The starting design is a 68-residue helical minibinder that lies against a largely helical face of its target, a conserved domain protein from Bacteroidales. Every structure here is generated by a model, and every effect on binding is computed from those structures, not measured.

Target sequence: MNEELTNIVLSLSSLGNKRIESLSKKVLKKMNFKSSKDLENLKDLCFWLYIYGYTNQFTQLYSILLSVSFTGNWNTWTQVELVLALVYYASRKSKDVLHESKALAGIMQAETDVENIKSRCNGSLLEGREQNVQESIQLGNKTDIREALYAEMRELVLIYALGGSEKYPLEKIEARVEEIKENLKGM

Starting binder: DDDDDEEDAAIEKEFNALMEKAMNAPPEEKASEFKKARKFLKSHPEQSHLLDHQPVDAAASYLKLASQ

Here is the predicted structure of the unmutated complex.
Amino acid sequence: MNEELTNIVLSLSSLGNKRIESLSKKVLKKMNFKSSKDLENLKDLCFWLYIYGYTNQFTQLYSILLSVSFTGNWNTWTQVELVLALVYYASRKSKDVLHESKALAGIMQAETDVENIKSRCNGSLLEGREQNVQESIQLGNKTDIREALYAEMRELVLIYALGGSEKYPLEKIEARVEEIKENLKGM
Amino acid sequence: DDDDDEEDAAIEKEFNALMEKAMNAPPEEKASEFKKARKFLKSHPEQSHLLDHQPVDAAASYLKLASQ
Repeated sequence: MNEELTNIVLSLSSLGNKRIESLSKKVLKKMNFKSSKDLENLKDLCFWLYIYGYTNQFTQLYSILLSVSFTGNWNTWTQVELVLALVYYASRKSKDVLHESKALAGIMQAETDVENIKSRCNGSLLEGREQNVQESIQLGNKTDIREALYAEMRELVLIYALGGSEKYPLEKIEARVEEIKENLKGM
Repeated sequence: DDDDDEEDAAIEKEFNALMEKAMNAPPEEKASEFKKARKFLKSHPEQSHLLDHQPVDAAASYLKLASQ
């Protein structure tokens, strides 16, 4: 696994993207995935590969991340869960049945707390994320805005993977996810 | 990088303490205490993911009450 991950991450330098290169270096430095902190860099790399449209590299890295997520603890699972929801969303949009089903299985394994599911489906976290994005824009710190948008997208794709809700039907979620993707791509 | 890890750990510890205080505060003080946690976290925007490490109910309370 580490050799395959290393080879994939090393190949990302050929993309000529400064953010991807920086994240790749962080991943290569700490490839012990027994803690949520080590997975944070891999999670971020996967996220930005998706945002920039590097689909082949995103898919390669995701399949390794999925393998790691089945060996981690609950804190590691909650960090990876949101990336799995992103992969589910992307795979469904691209009709990648294999990765769609693997991502969904991982999400269902991670989402065992019924009260968390209820809270997410009621949209209480999503409403707060939407509000936080507006506040971050008002404050004007670019890093804060990016992190707020990332957090909203995470929640959106998780609700999408759970089937949406009356308040947040899948079409509405899709429209907002794509809007966030375009905004982040330009930042 | 190792210095960043120590600094990151201190920021995380302080944010967790602010969140614990806010969650345990009397109802009439919760909004004020969550605003302190929000001010702290917004001063460290590269650490905004620390909110995602909180229990769902704590994160929801932060997001709802700090903005009021």

From the binder's third helix, D52 forms salt bridges with target R129 and R154, while S48, H49 and H53 meet target E147, E40 and Q79, respectively. The fourth helix lays V56 and L63 along the target between N116 and N132. The first two helices add salt bridges, from D5 to target K30, R38 to target E135 and K42 to target D144. Each trial changes the binder and is compared with the template, the best design so far.

Trial 1. What happens when D52->N, H53->Y and A60->K are made together?

Prediction: Computed binding goes down. In the template, D52 pairs with two target arginines, H53 hydrogen-bonds to target Q79, and A60, in the fourth helix, grazes target L125. The variant cannot be placed reliably, and this trial alone cannot divide the blame.

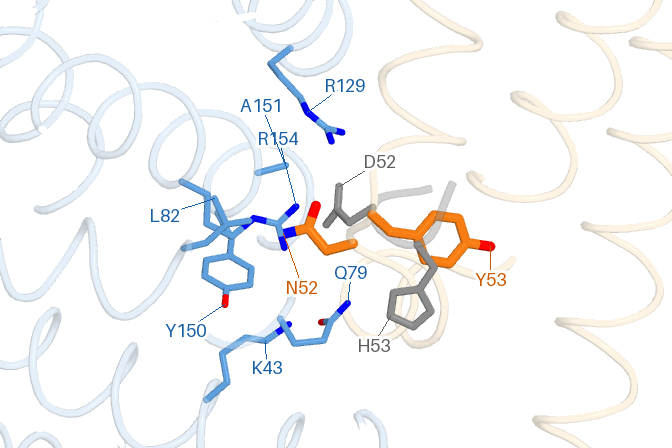
D52->N and H53->Y overlaid on the template's pose near target Q79, R129 and R154, with old side chains gray, new ones orange and target residues blue. In every panel, a dashed line is a polar contact in that particular model; some don't hold up in repeat predictions, and the text doesn't count them.

Trial 2. What does V56->L do in the fourth helix?

Prediction: The modelled interface deteriorates. V56 rests against target N116, S119 and L125, whereas the leucine variant has no dependable pose. Both side chains are hydrophobic, so leucine's extra length or different branching may be the difficulty.

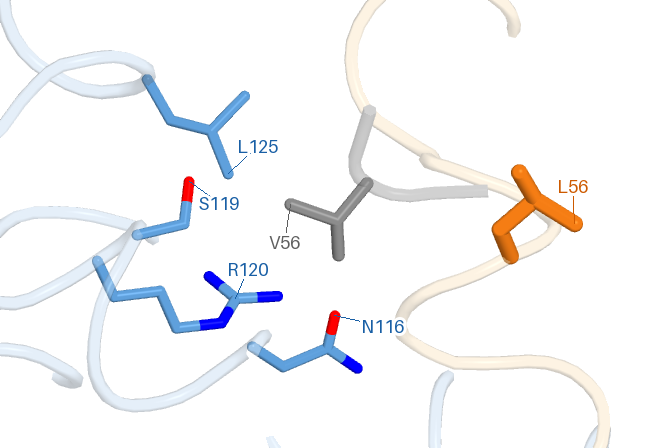
V56->L overlaid near target N116, S119, R120 and L125.

Trial 3. How does H53->Y fare alone?

Prediction: Predicted affinity is lower. Histidine offers target Q79 a hydrogen bond from the third helix, and with tyrosine the binder's placement becomes uncertain. Tyrosine can hydrogen-bond too, but its hydroxyl lies farther from the backbone and may miss the partner.

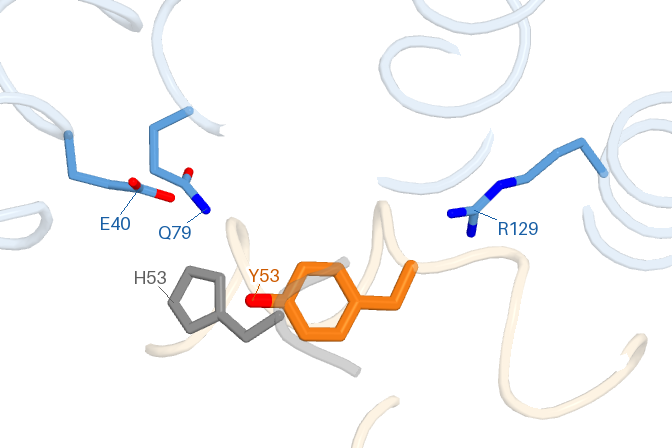
H53->Y overlaid near target E40, Q79 and R129.

Trial 4. And D52->N alone?

Prediction: Computed binding falls. Asparagine keeps roughly the shape of aspartate but lacks the negative charge that pairs with target R129 and R154. No trustworthy pose emerges, which suggests that the charge itself matters.

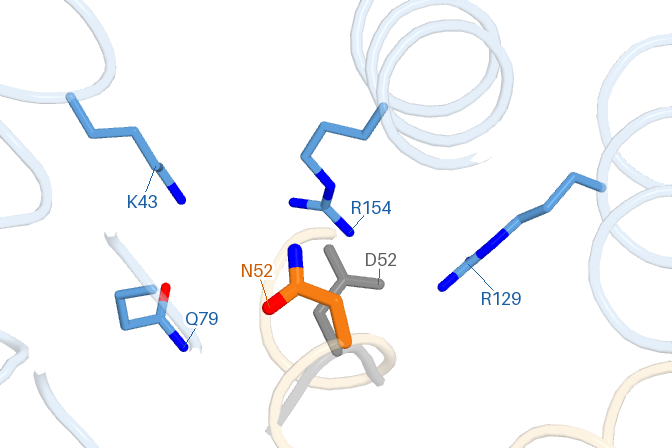
D52->N overlaid near target K43, Q79, R129 and R154.

Trial 5. What follows from S48->Y, early in the third helix?

Prediction: The change lowers predicted affinity. The small serine sits against target E147 and hydrogen-bonds to it. A bulky ring may not fit at such close range, though the variant's pose is too uncertain to show a clash.

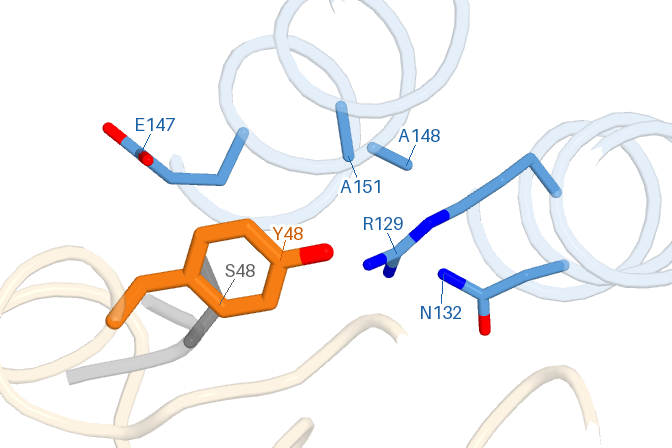
S48->Y overlaid near target E147, A148 and A151.

Trial 6. How does the combination of K42->G, D52->H and S67->D compare?

Prediction: The modelled interface deteriorates, and the binder has no clear placement. The changes remove the charges that pair K42 with target D144 and D52 with target R129 and R154, and replace the loop serine that hydrogen-bonds to target Q131. Glycine may also loosen the second helix. Trial 4 makes position 52 a suspect, but any of the three could contribute.

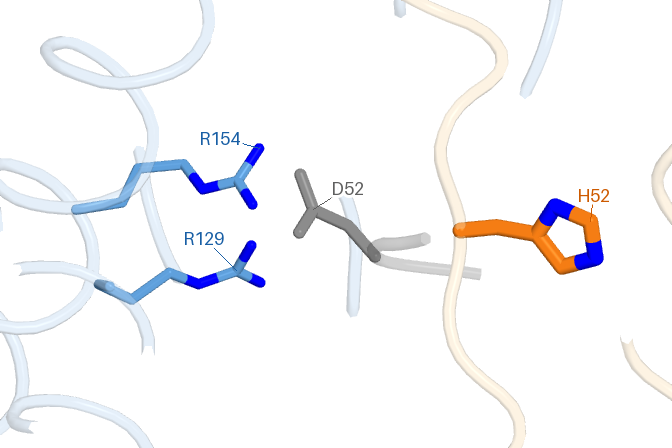
D52->H overlaid near target R129 and R154.

Trial 7. What comes of D1->S, at the tip of the chain?

Prediction: Predicted affinity is higher, and this variant becomes the template. D1 only brushes target K29, and S1 only brushes target K30. Elsewhere, binder D8 comes to rest against target K37, while S48 loses its hydrogen bond to target E147 and V56 its contact with target L125. These contacts do not readily explain the gain.

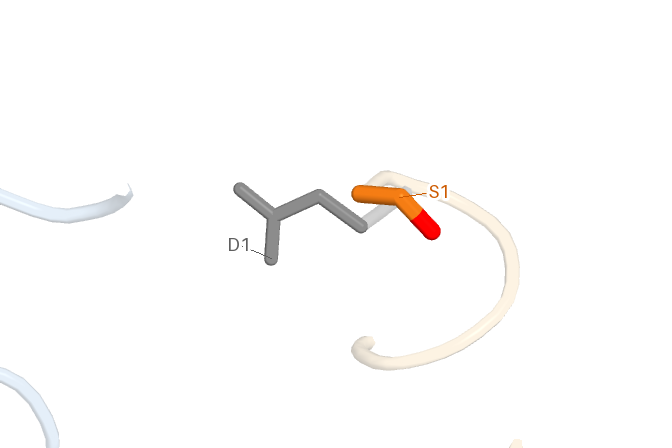
D1->S with the old binder laid onto the new pose, and no target residue near enough to draw.

Trial 8. Does D5->E, in the first helix, make a difference?

Prediction: Computed binding goes down. D5 forms a salt bridge with target K30, but E5 finds no lasting partner. The binder shifts, and its D8 no longer packs against target K37. Since the charge is the same, glutamate's extra reach probably suits this pairing less well.

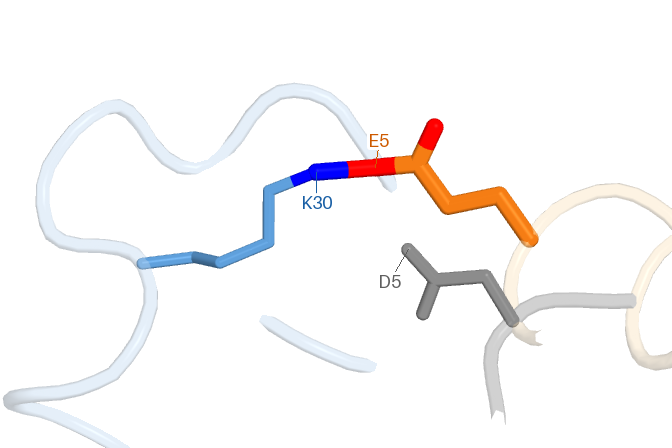
D5->E beside target K30.

Trial 9. What does H53->Y do on the current template?

Prediction: The modelled interface deteriorates sharply. Here H53 hydrogen-bonds to target E40 and T78 and leans on target N75, and the tyrosine variant again lacks a reliable pose. Histidine's compact ring, with its two nitrogens, seems to suit this polar site in a way the longer tyrosine does not.

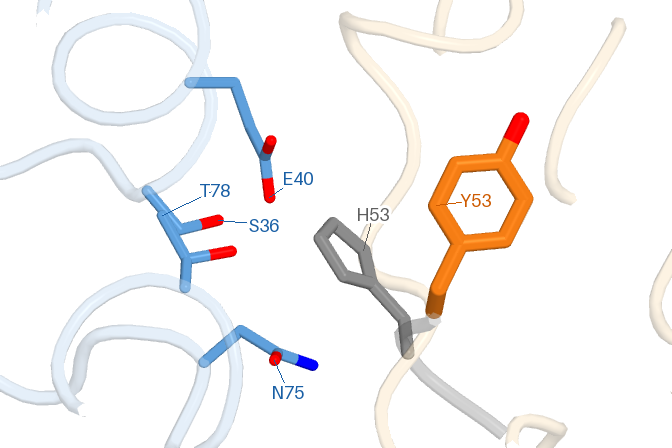
H53->Y overlaid near target S36, E40, N75 and T78.

Trial 10. What if the fourth helix takes L63->E?

Prediction: Predicted affinity is far lower. L63 lies across target L125, G128 and R129, and with glutamate the binder cannot be placed with confidence. An acid might seem a match for R129, but leucine, glycine and the stem of an arginine probably offer a mostly nonpolar surface, where burying a charge is costly.

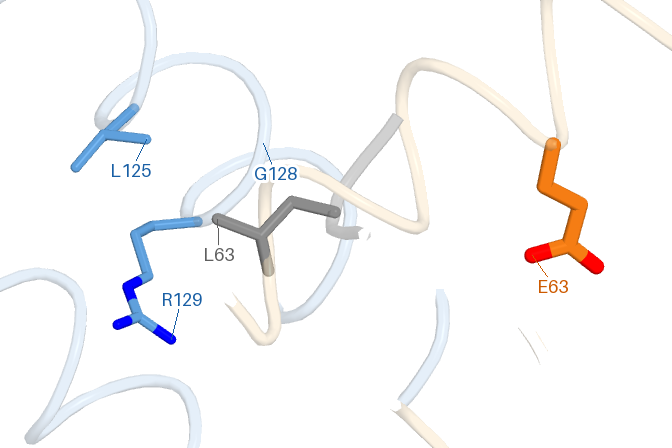
L63->E overlaid near target L125, G128 and R129.

Trial 11. One helical turn away, what is the effect of A59->I?

Prediction: The modelled interface improves, and I59 joins S1 in the template. Both alanine and isoleucine touch target L125, but the larger side chain plausibly covers it more fully. Elsewhere, binder K42 settles against target D144 and H53 against target E40, and S48 regains its hydrogen bond to target E147, while V56 leaves target N116.

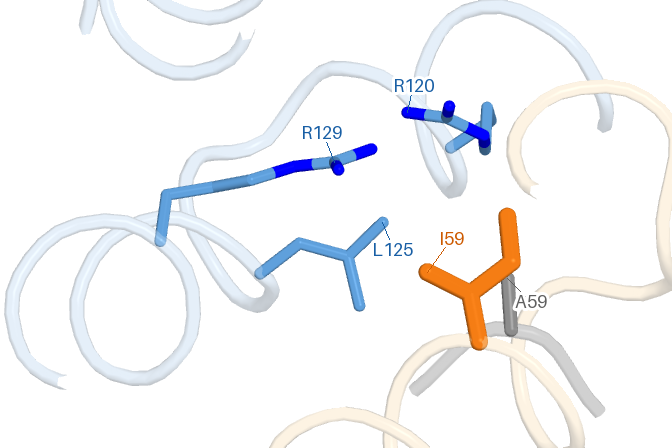
A59->I beside target R120, L125 and R129.

Trial 12. How does E46->A play out in the loop after the second helix?

Prediction: Computed binding is essentially unchanged, so the template keeps E46. Its salt bridge with target K26 gives way to a backbone hydrogen bond between A46 and target K37, and binder H53 stops packing against target E40. The gains and losses may cancel, or the bridge may be worth little.

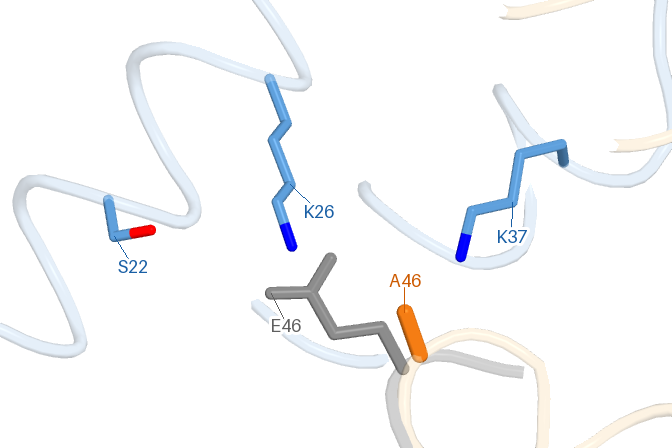
E46->A with target S22, K26 and K37.

Trial 13. What do Q47->N, H49->Y and S67->P do together?

Prediction: Computed binding goes up, and all three enter the template. In the third helix, H49 rests on target E40, while Y49 spans both E40 and K37, perhaps laying its ring along their carbon stems. In the loops, N47 grazes target K37 where Q47 has no regular partner, and P67 skims target E135 just as serine does.

Binder R38 trades its salt bridge with target E135 for a hydrogen bond to target N132, which binder Q68 now also touches and hydrogen-bonds to. K42 loses its packing against target D144, and S48 its bond to target E147. Y49 is a tempting explanation, but no variant isolates it.

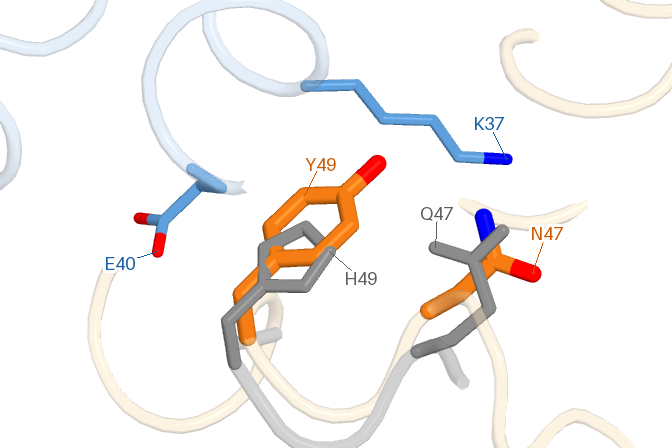
H49->Y and Q47->N with target K37 and E40.

Trial 14. What about a positive charge at position 63, with L63->K?

Prediction: Predicted affinity is much lower. Leucine sits against target G128 and R129, whereas the lysine variant finds no convincing pose. Repulsion from R129 may contribute, but since glutamate also fares badly, the simpler inference is that this patch favors a nonpolar partner.

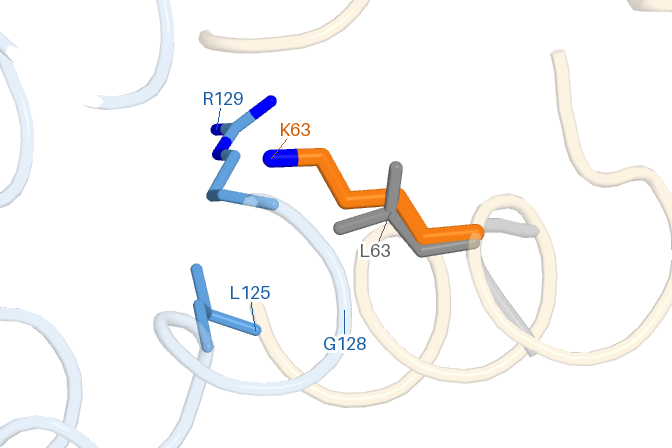
L63->K overlaid near target L125, G128 and R129.

Trial 15. Where does I59->W take the design?

Prediction: Computed binding drops steeply. I59 nestles against target R120 and L125, and with tryptophan the binder's position is unresolved. Taken together, alanine, isoleucine and tryptophan suggest a space with room for a medium hydrophobic side chain but not for a rigid double ring.

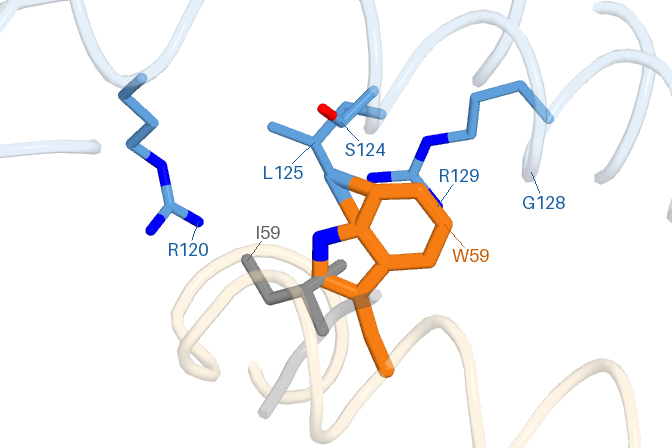
I59->W with target R120, S124, L125, G128 and R129.

Trial 16. What results from D52->L in the third helix?

Prediction: The modelled interface deteriorates severely. In this template, D52 forms salt bridges with target R120, R129 and R154, plus backbone hydrogen bonds with target W77 and R120. The arginines appear to outweigh the like charge of target E81 nearby. Leucine yields no reliable pose, probably because, like asparagine and histidine, it offers them no negative charge.

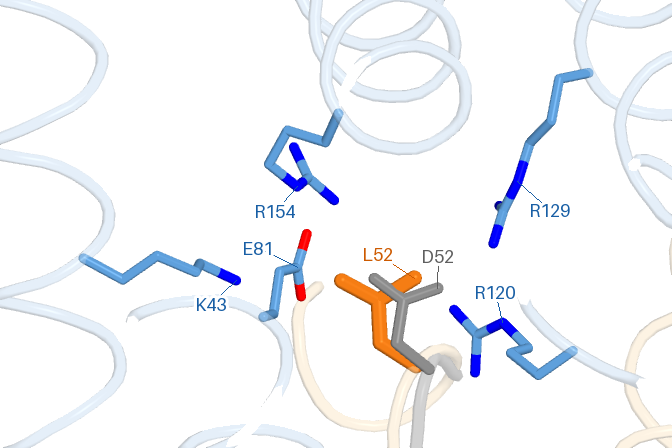
D52->L overlaid near target E81, R120, R129 and R154.

Trial 17. How does the interface respond to L63->V?

Prediction: Predicted affinity is far lower. Valine keeps leucine's contact with target G128 but touches target N132 in place of R129, and binder R38 and Q68 both lose their hold on N132. Being nonpolar is apparently not enough here, and leucine's reach and shape seem to matter too.

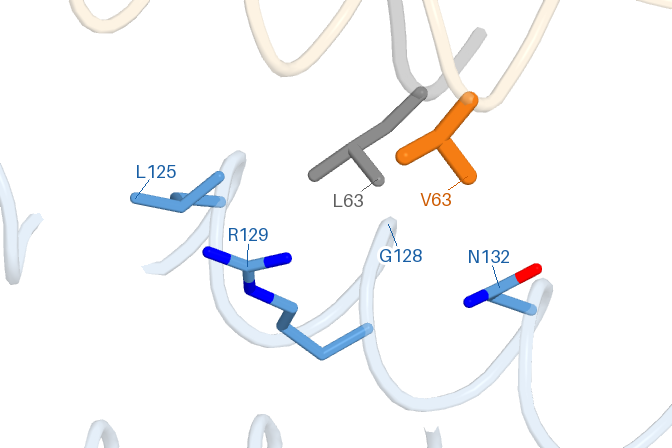
L63->V with target L125, G128, R129 and N132.

The best design overall is the template from trial 13, which carries D1->S, Q47->N, H49->Y, A59->I and S67->P. Its interface is modelled with confidence, and its predicted affinity is far higher than the starting design's.

Final binder: SDDDDEEDAAIEKEFNALMEKAMNAPPEEKASEFKKARKFLKSHPENSYLLDHQPVDAIASYLKLAPQ

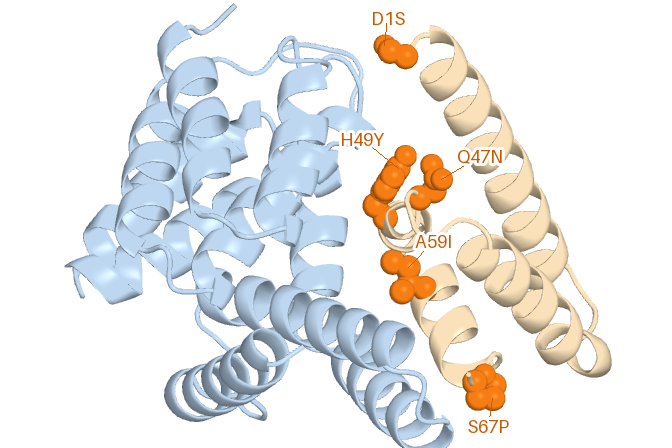
The whole final complex, with the target pale blue, the binder pale orange and the side chains that differ from the start as orange spheres.

So what does this target want from a binder? In the third helix, the predictions favor aspartate at 52, facing target R120, R129 and R154, and histidine at 53, hydrogen-bonding to target E40 and T78. Along the fourth helix, they favor hydrophobic side chains of closely matched size: valine at 56 against target R120, isoleucine at 59 against target R120 and L125, and leucine at 63 against target G128 and R129.

Around that core, they favor aspartate at 5 for target K30, serine at 1 for reasons the contacts leave open, and N47, Y49 and P67 as a set, while position 46 accepts glutamate or alanine. They weigh against removing the charge at 52, lengthening the side chain at 5 or 56, placing tyrosine at 48 or 53 or tryptophan at 59, and making position 63 charged or shorter.